A Minibinder Against the Type IV Secretion Protein Rhs

We begin with a 79-residue helical minibinder that lays its first two helices against a largely hydrophobic patch on its target, the type IV secretion protein Rhs from Enterobacteriaceae.

Here is the target sequence, possibly a single domain of the protein: MSGRTLTSGEITLAKQLYKDSIDYDKVKIHNESYLPFDMQRDNVAMTPNGEMYYMKNTYEPDFSLAGINQQHLFMHEMMHVWQHQKEYMVRTRGLFSGVVSYYYDLDGSLLKSYPMEQQACIVSDYWLLSNYTINDWINYRNYKGKFSLSDIEGLKQKYVKILGKFPYSD

And here is the starting design: MSHKEFLEEAISMARNFLARGPKLEDLDEAKRVRDFTEKALSNYAKDGKLGRKFEVALAELQALFERVKVAVARLERQQ

A model of the two together, with the target as the first chain:
Amino acid sequence: MSGRTLTSGEITLAKQLYKDSIDYDKVKIHNESYLPFDMQRDNVAMTPNGEMYYMKNTYEPDFSLAGINQQHLFMHEMMHVWQHQKEYMVRTRGLFSGVVSYYYDLDGSLLKSYPMEQQACIVSDYWLLSNYTINDWINYRNYKGKFSLSDIEGLKQKYVKILGKFPYSD
Amino acid sequence: MSHKEFLEEAISMARNFLARGPKLEDLDEAKRVRDFTEKALSNYAKDGKLGRKFEVALAELQALFERVKVAVARLERQQ
């Protein structure tokens, strides 16, 4: 088997957002390209069939000990694990992350109405907003909508409304 | 990922990008699509067996690569 299981730190990290909604014992992390010819780009992760694939420049032995950018990436890919375990039909493979844009705006619709890749951007950006500073969120977000520094609570409530009962069923 | 699935997805990606009607703001994305498509074609060109097996898909990807190159050149002139 070429993959590793999650570390206890990685499980604790993922639970900040996903709680008990993921069967963490089934999750695998690989340090290799999923694409033929090692064509998975160096700054791209992919999560086909509920297992995460990182290139050597994005891979971490323990994401819970990594910096914000790597933890944000990990939380993004864990959404694809979540989507897979809930038997959503995941069409997005991360194949073209870094090639095509994944930016999103929030229109008040519930999370599942967004494209699968945007769902991962939304929940990982919410995790940033909840666990780090507004400046960290500004620096790493995929959100392209308007926001006001004088109303950060309003921004948080936009996410909360869209997430609904996430990570559990609505 | 199988070669068949990979080529289908690469073709779809390039086709959908071109169908959007790329504008100047899309220039960096256009360059990334060009570079990805070029690398895929180059890898298959190195293996005659794979090249013959996927000849039709590779011809389609080659045509899309040429169209992306034209788009990049056009957008660069608008800079």
């Amino acid at each position: 088997m070429s993959g590793r299981t999650l570390t206890s730190g990685e499980i604790t990290l993922a639970k900040q957002l996903y709680k008990d909604s993921i069967d963490y014992d089934k999750v695998k992390i690989h340090n290799e390209s999923y694409l033929p010819f090692d064509m998975q780009r160096d700054n791209v992760a992919m999560t086909p069939n509920g297992e995460m694939y990182y290139m050597k420049n994005t891979y971490e032995p323990d994401f819970s000990l990594a910096g914000i950018n790597q933890q944000h990436l990990f939380m993004h890919e864990m959404m694809h694990v979540w989507q897979h375990q809930k038997e959503y039909m995941v069409r997005t493979r991360g194949l073209f992350s870094g090639v095509v844009s994944y930016y999103y705006d929030l229109d008040g619709s519930l999370l599942k109405s967004y494209p699968m890749e945007q769902q991962a951007c939304i929940v990982s950006d919410y995790w940033l907003l909840s666990n780090y500073t507004i400046n960290d969120w500004i620096n790493y977000r995929n959100y392209k909508g308007k926001f006001s520094l004088s109303d950060i609570e309003g921004l948080k409530q936009k996410y909360v409304k869209i997430l609904g009962k996430f990570p559990y069923s609505d | 990922m199988s070669h068949k699935e990979f080529l289908e997805e690469a073709i779809s990606m390039a086709r959908n990008f071109l169908a959007r009607g790329p504008k100047l703001e899309d220039l960096d994305e256009a360059k990334r699509v060009r570079d990805f498509t070029e690398k895929a074609l180059s890898n298959y060109a190195k293996d005659g067996k794979l090249g013959r097996k996927f000849e039709v898909a590779l011809a389609e990807l080659q045509a899309l690569f040429e169209r992306v190159k034209v788009a990049v050149a056009r957008l660069e002139r608008q800079q």

All the structures and effects we discuss come from computation, not from experiment.

From the binder's first helix, H3, F6, E9 and M13 reach the target, and from its second, E29, R32, F36, K39, A40, N43 and Y44. They meet two stretches of the target, one around F37 and M39, the other around L95 and F96. Each step modifies the best design so far, which I call the working design.

The first step is K39I, in the second helix, and in this binder it is predicted to leave binding about the same. Isoleucine rests against target M39 just as lysine does, and binder V33 settles onto target V99. We keep the lysine.

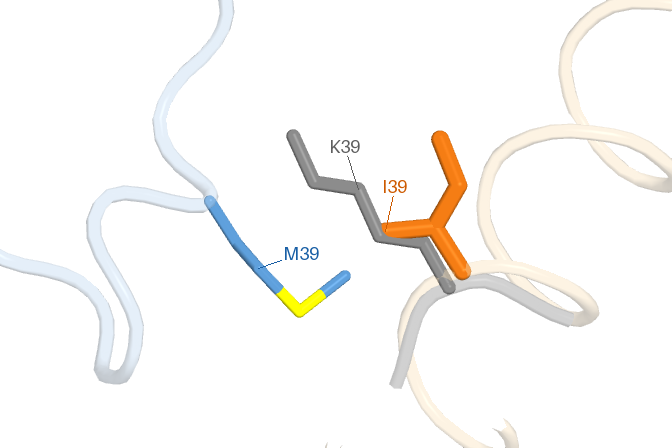
K39I beside target M39, with the old side chain in gray, the new one in orange and the target in blue. Throughout, dashed lines are the polar contacts of just the one model drawn; a bond that most other predictions lack is treated as absent in the text.

Together, F6Y, E29L and F36W are a large predicted loss for binding. Both binder phenylalanines lie against target L35 and M39, while E29 meets target V100. The variant cannot be placed reliably. Larger rings may crowd the interface, but we cannot single out one replacement.

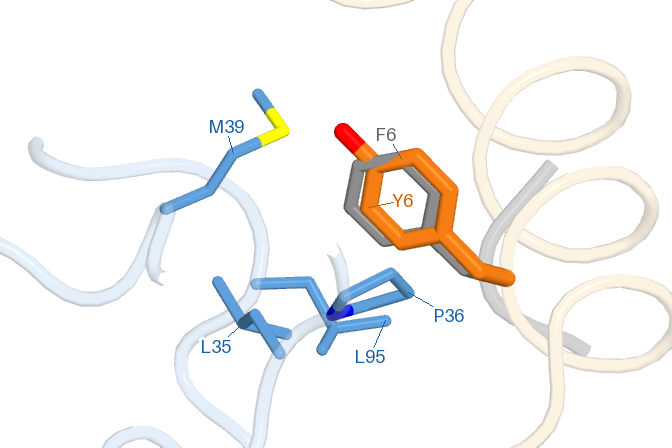
F6Y with target L35, P36, M39 and L95.

For the K39M variant, computed affinity stays about level with the working design. The new methionine touches the target's own M39, as lysine and isoleucine do, so a stretch of hydrocarbon may be all this contact needs. Lysine stays.

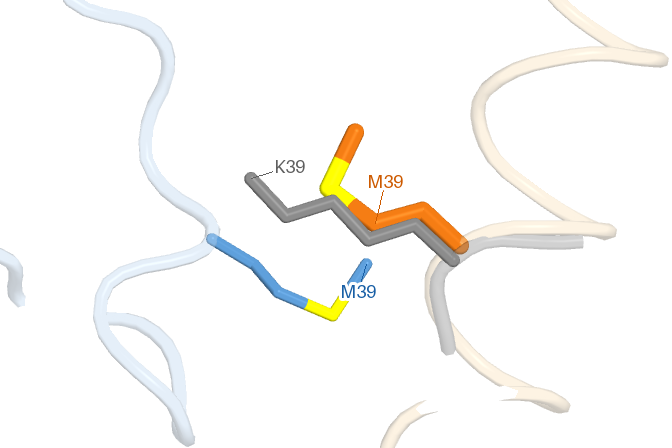
K39M next to target M39.

The M1W variant is predicted to bind less avidly than the working design. Methionine, in the binder's opening loop, lies against target Y34 and L95. Tryptophan leaves the docking uncertain, perhaps because a rigid ring adapts less well than a flexible chain.

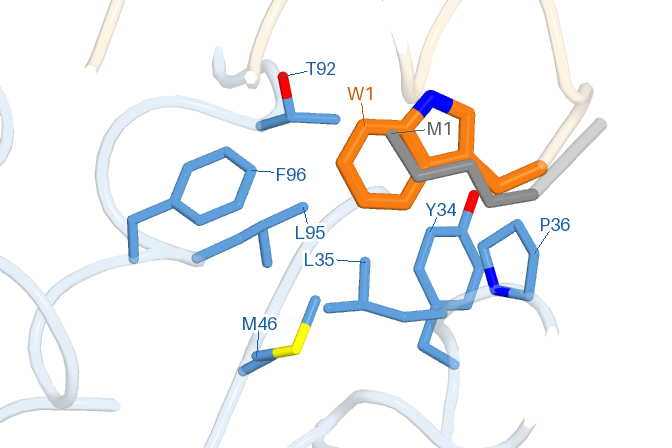
M1W among target residues including Y34, L35, P36 and L95.

In this binder, combining E5Y, E29M and F36K is predicted to reduce binding sharply. E5 has no lasting contact, E29 meets target V100, and F36 sits among target L35, M39 and F96. No dependable complex emerges. A charge in that oily site is a plausible cause, though it is not tested alone.

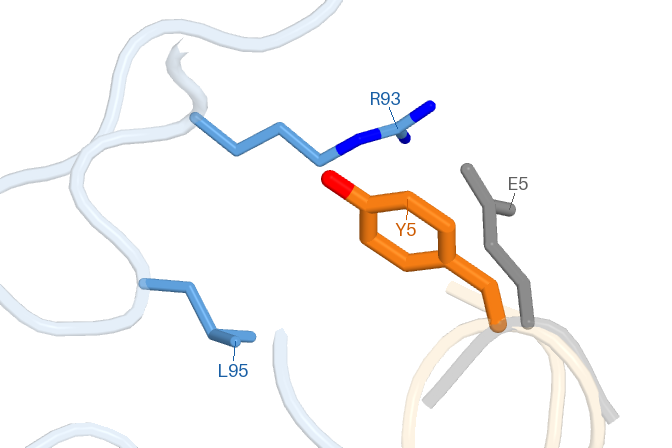
E5Y near target R93 and L95, with the variant overlaid on the earlier design's pose.

M1K is a modelled loss for binding, with no clear placement on the target. Since neither lysine nor tryptophan substitutes well, target Y34 and L95 may prefer a partner that is both flexible and nonpolar.

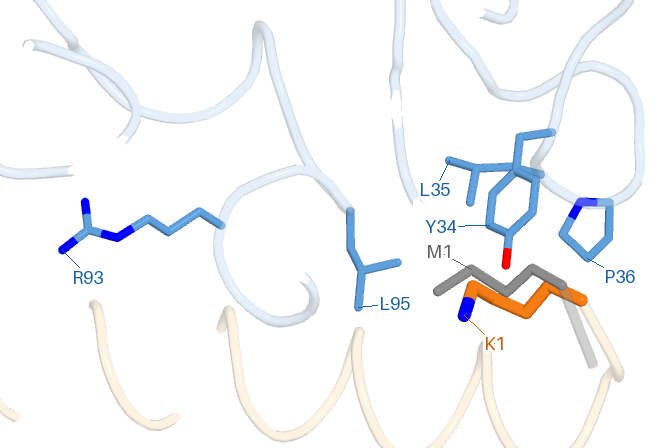
M1K with target Y34, L35, P36, R93 and L95.

For the L50D variant, predicted affinity falls. This third-helix leucine only grazes target F37, and the aspartate variant's position is unresolved. So light a contact hardly explains the result, although a charge might disturb the binder's own packing.

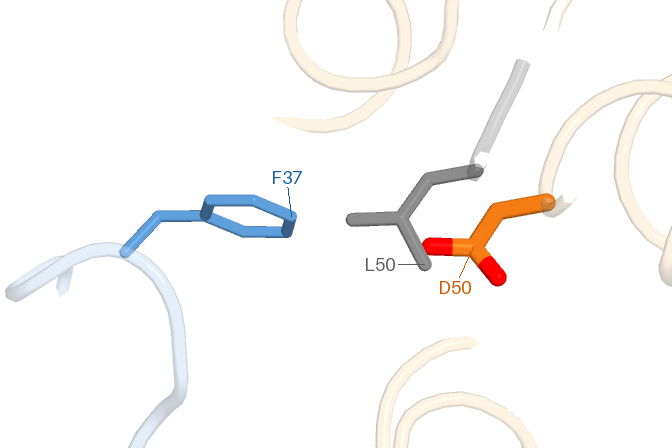
L50D near target F37.

The variant with H3M, F6E and V33I is expected to bind far less avidly than the working design. H3 lies against target P36 and F37, F6 occupies the neighboring hydrophobic surface, and V33 brushes target V99. We have no trustworthy new contacts. Burying glutamate could be costly, but the other replacements may contribute.

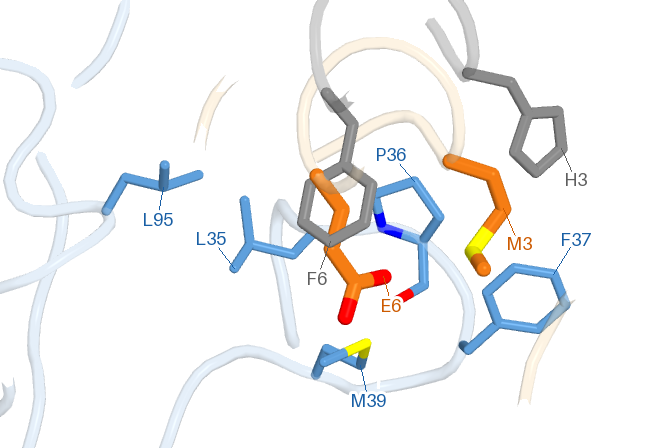
F6E and H3M overlaid on the earlier design's pose, with target L35, P36, F37, M39 and L95.

In this binder, A14S is predicted to boost binding. This first-helix alanine has no steady partner, whereas serine just reaches target F96. Binder M13 gains target G94 and L95, and binder V33 gains F96. Meanwhile binder M1 leaves L95, and R32 loses its hydrogen bond to the backbone of target V99. The benefit may come from this resettling more than from serine's own contact. S14 joins the working design.

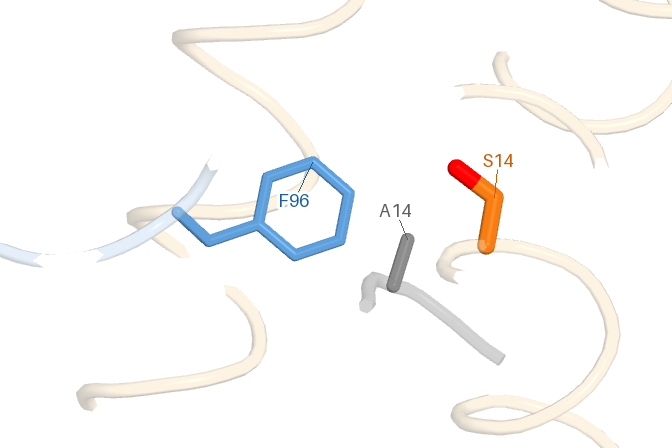
A14S beside target F96.

F6L is a large computed loss for binding. The phenylalanine spans the surface around target L35, P36 and M39, and with leucine no convincing complex forms in the model. Leucine is also hydrophobic, so this lone replacement suggests that the ring's size and flat shape matter.

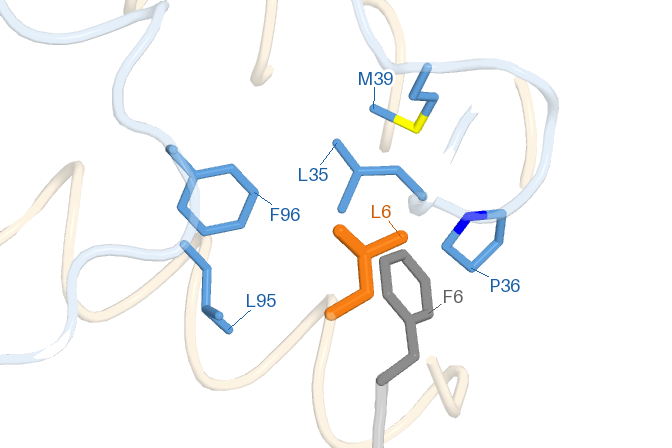
F6L with target L35, P36, M39, L95 and F96.

For the variant with V33W, K39S and Y44I, all in the second helix, expected affinity falls. The positions keep their respective target partners, F96, M39 and F37. Elsewhere, binder M1 and F6 gain contacts, but M13 loses target G94, and F36 loses target L35 and L95. Looser packing around F36 may be the cost, though we cannot say which replacement causes it.

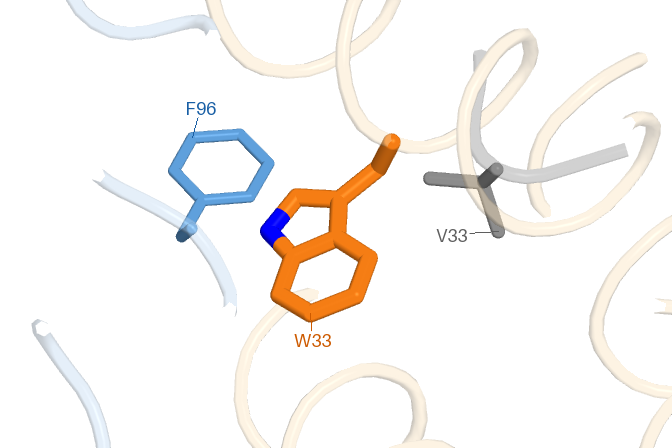
V33W against target F96.

The Y44W variant is predicted to bind much less avidly than the working design. Tyrosine leans on target F37, ring against ring, while tryptophan yields no reliable arrangement. Being aromatic seems insufficient here, and the larger ring may not fit.

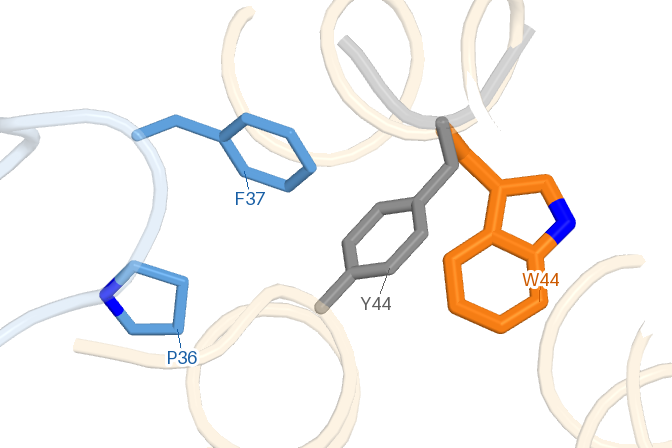
Y44W superimposed on the earlier design's pose, with target P36 and F37.

In this binder, S14K is expected to reduce binding greatly. Serine sits at the edge of target F96, and with lysine the binding mode is uncertain. A spot that accepts alanine and serine may lack room for a long, charged chain.

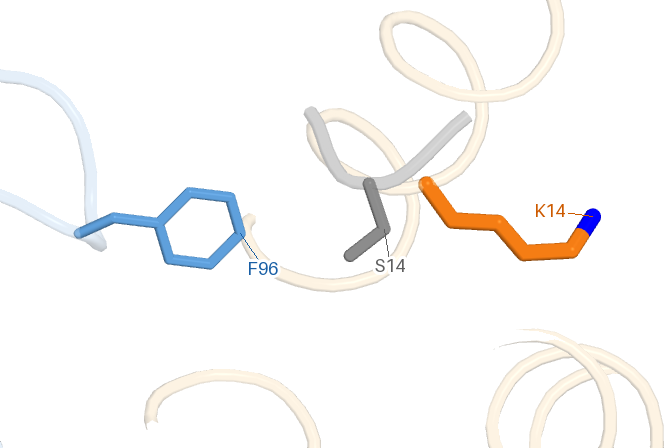
S14K near target F96, placed on the earlier design's pose.

The combination of F6H, A40Y and N43W is a major predicted loss for binding. Binder F6 and A40 both touch target M39, and N43 touches target F37. The variant's contacts cannot be assigned. A more polar ring at position 6, added bulk at the other two, or both could be responsible.

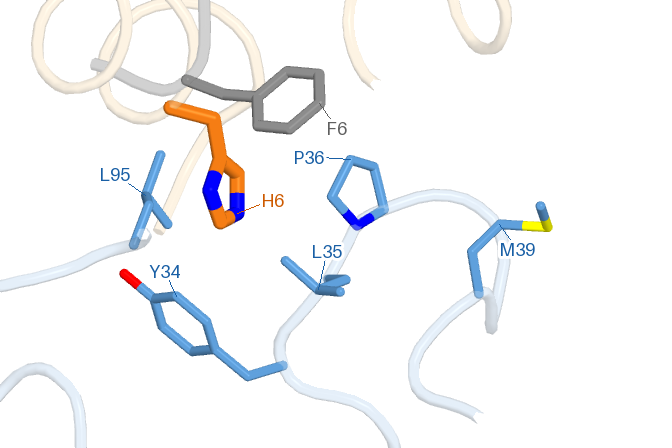
F6H with target Y34, L35, P36, M39 and L95.

For the R32F variant, modelled affinity rises. In the working design, this second-helix arginine only skims target F96 and G98. Phenylalanine nestles against target R41, F96 and V99, although binder M13 loses G94 and binder V33 loses F96. The ring probably suits the nonpolar F96 and V99, and it removes a positive charge near target R41. We carry F32 forward.

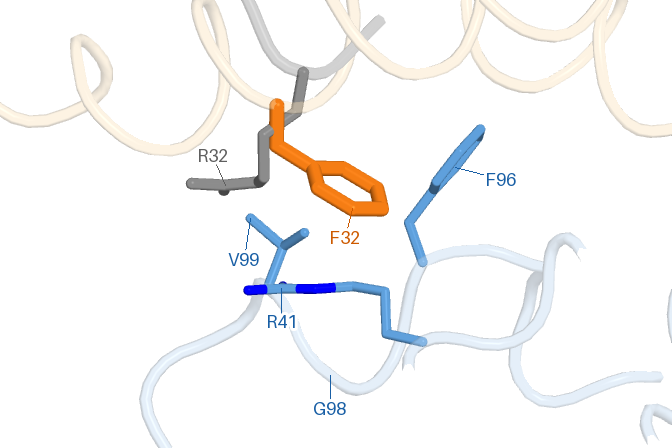
R32F among target R41, F96, G98 and V99.

The variant with A10I, F17L and E55A is predicted to bind more avidly than the working design. At position 10, isoleucine brushes target L95 as lightly as alanine does. Position 17, also in the first helix, and position 55, in the third, have no steady target contact before or after. Binder E29 gains target F96, and F6 loses L95. These contacts do not explain the improvement, and we keep all three replacements as a group.

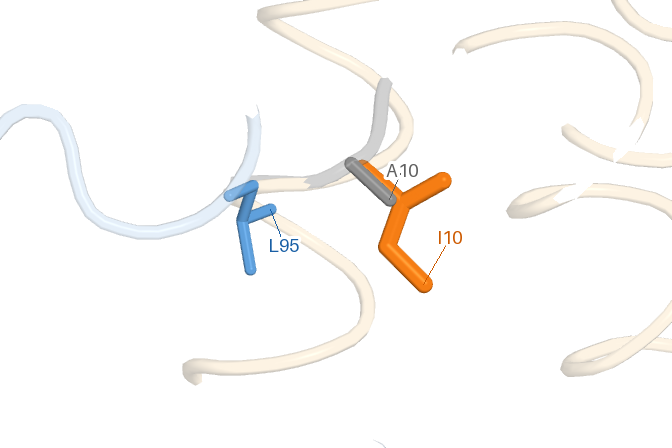
A10I next to target L95.

In this binder, F6M, F32L and N43L together are predicted to reduce binding severely. They remove one ring from target L35, P36 and M39 and another from R41, L95 and F96, and change a partner of target F37. The variant finds no credible placement, plausibly for want of that aromatic packing.

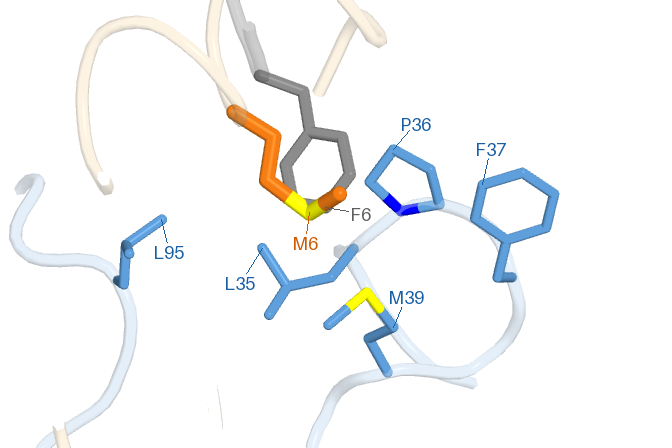
F6M with target L35, P36, F37, M39 and L95.

The best design therefore carries A10I, A14S, F17L, R32F and E55A. Its interface is modelled with confidence, and it is predicted to bind far better than the start.

Its sequence is: MSHKEFLEEIISMSRNLLARGPKLEDLDEAKFVRDFTEKALSNYAKDGKLGRKFAVALAELQALFERVKVAVARLERQQ

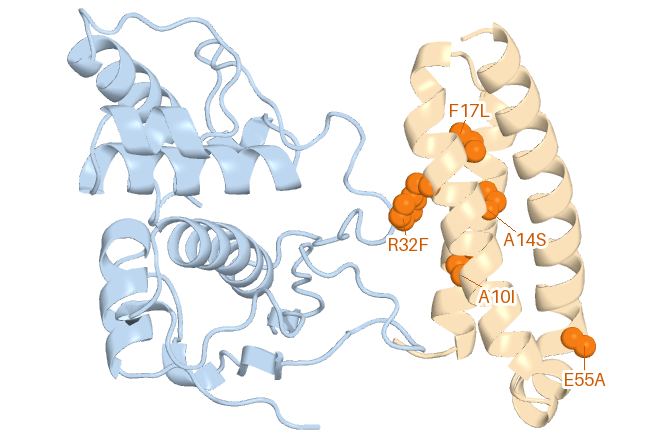
The whole final complex, with the target in pale blue, the binder in pale orange and side chains that differ from the start as orange spheres.

So what does this target want? The predictions favor aromatic side chains against its hydrophobic loops: binder F6 on target L35, P36 and M39, F32 on R41, L95 and F96, and Y44 on F37. Binder F36 also sits at the interface, against target M39 and L95, though it is never replaced alone. Around these, they favor methionine at position 1 beside target Y34, a small serine at 14 and leucine at 50, with I10, L17 and A55 as a set. Binder position 39 accepts lysine, isoleucine or methionine. The predictions argue against lysine at 1 or 14, aspartate at 50, tryptophan at 1 or 44, and giving up the phenylalanine at 6.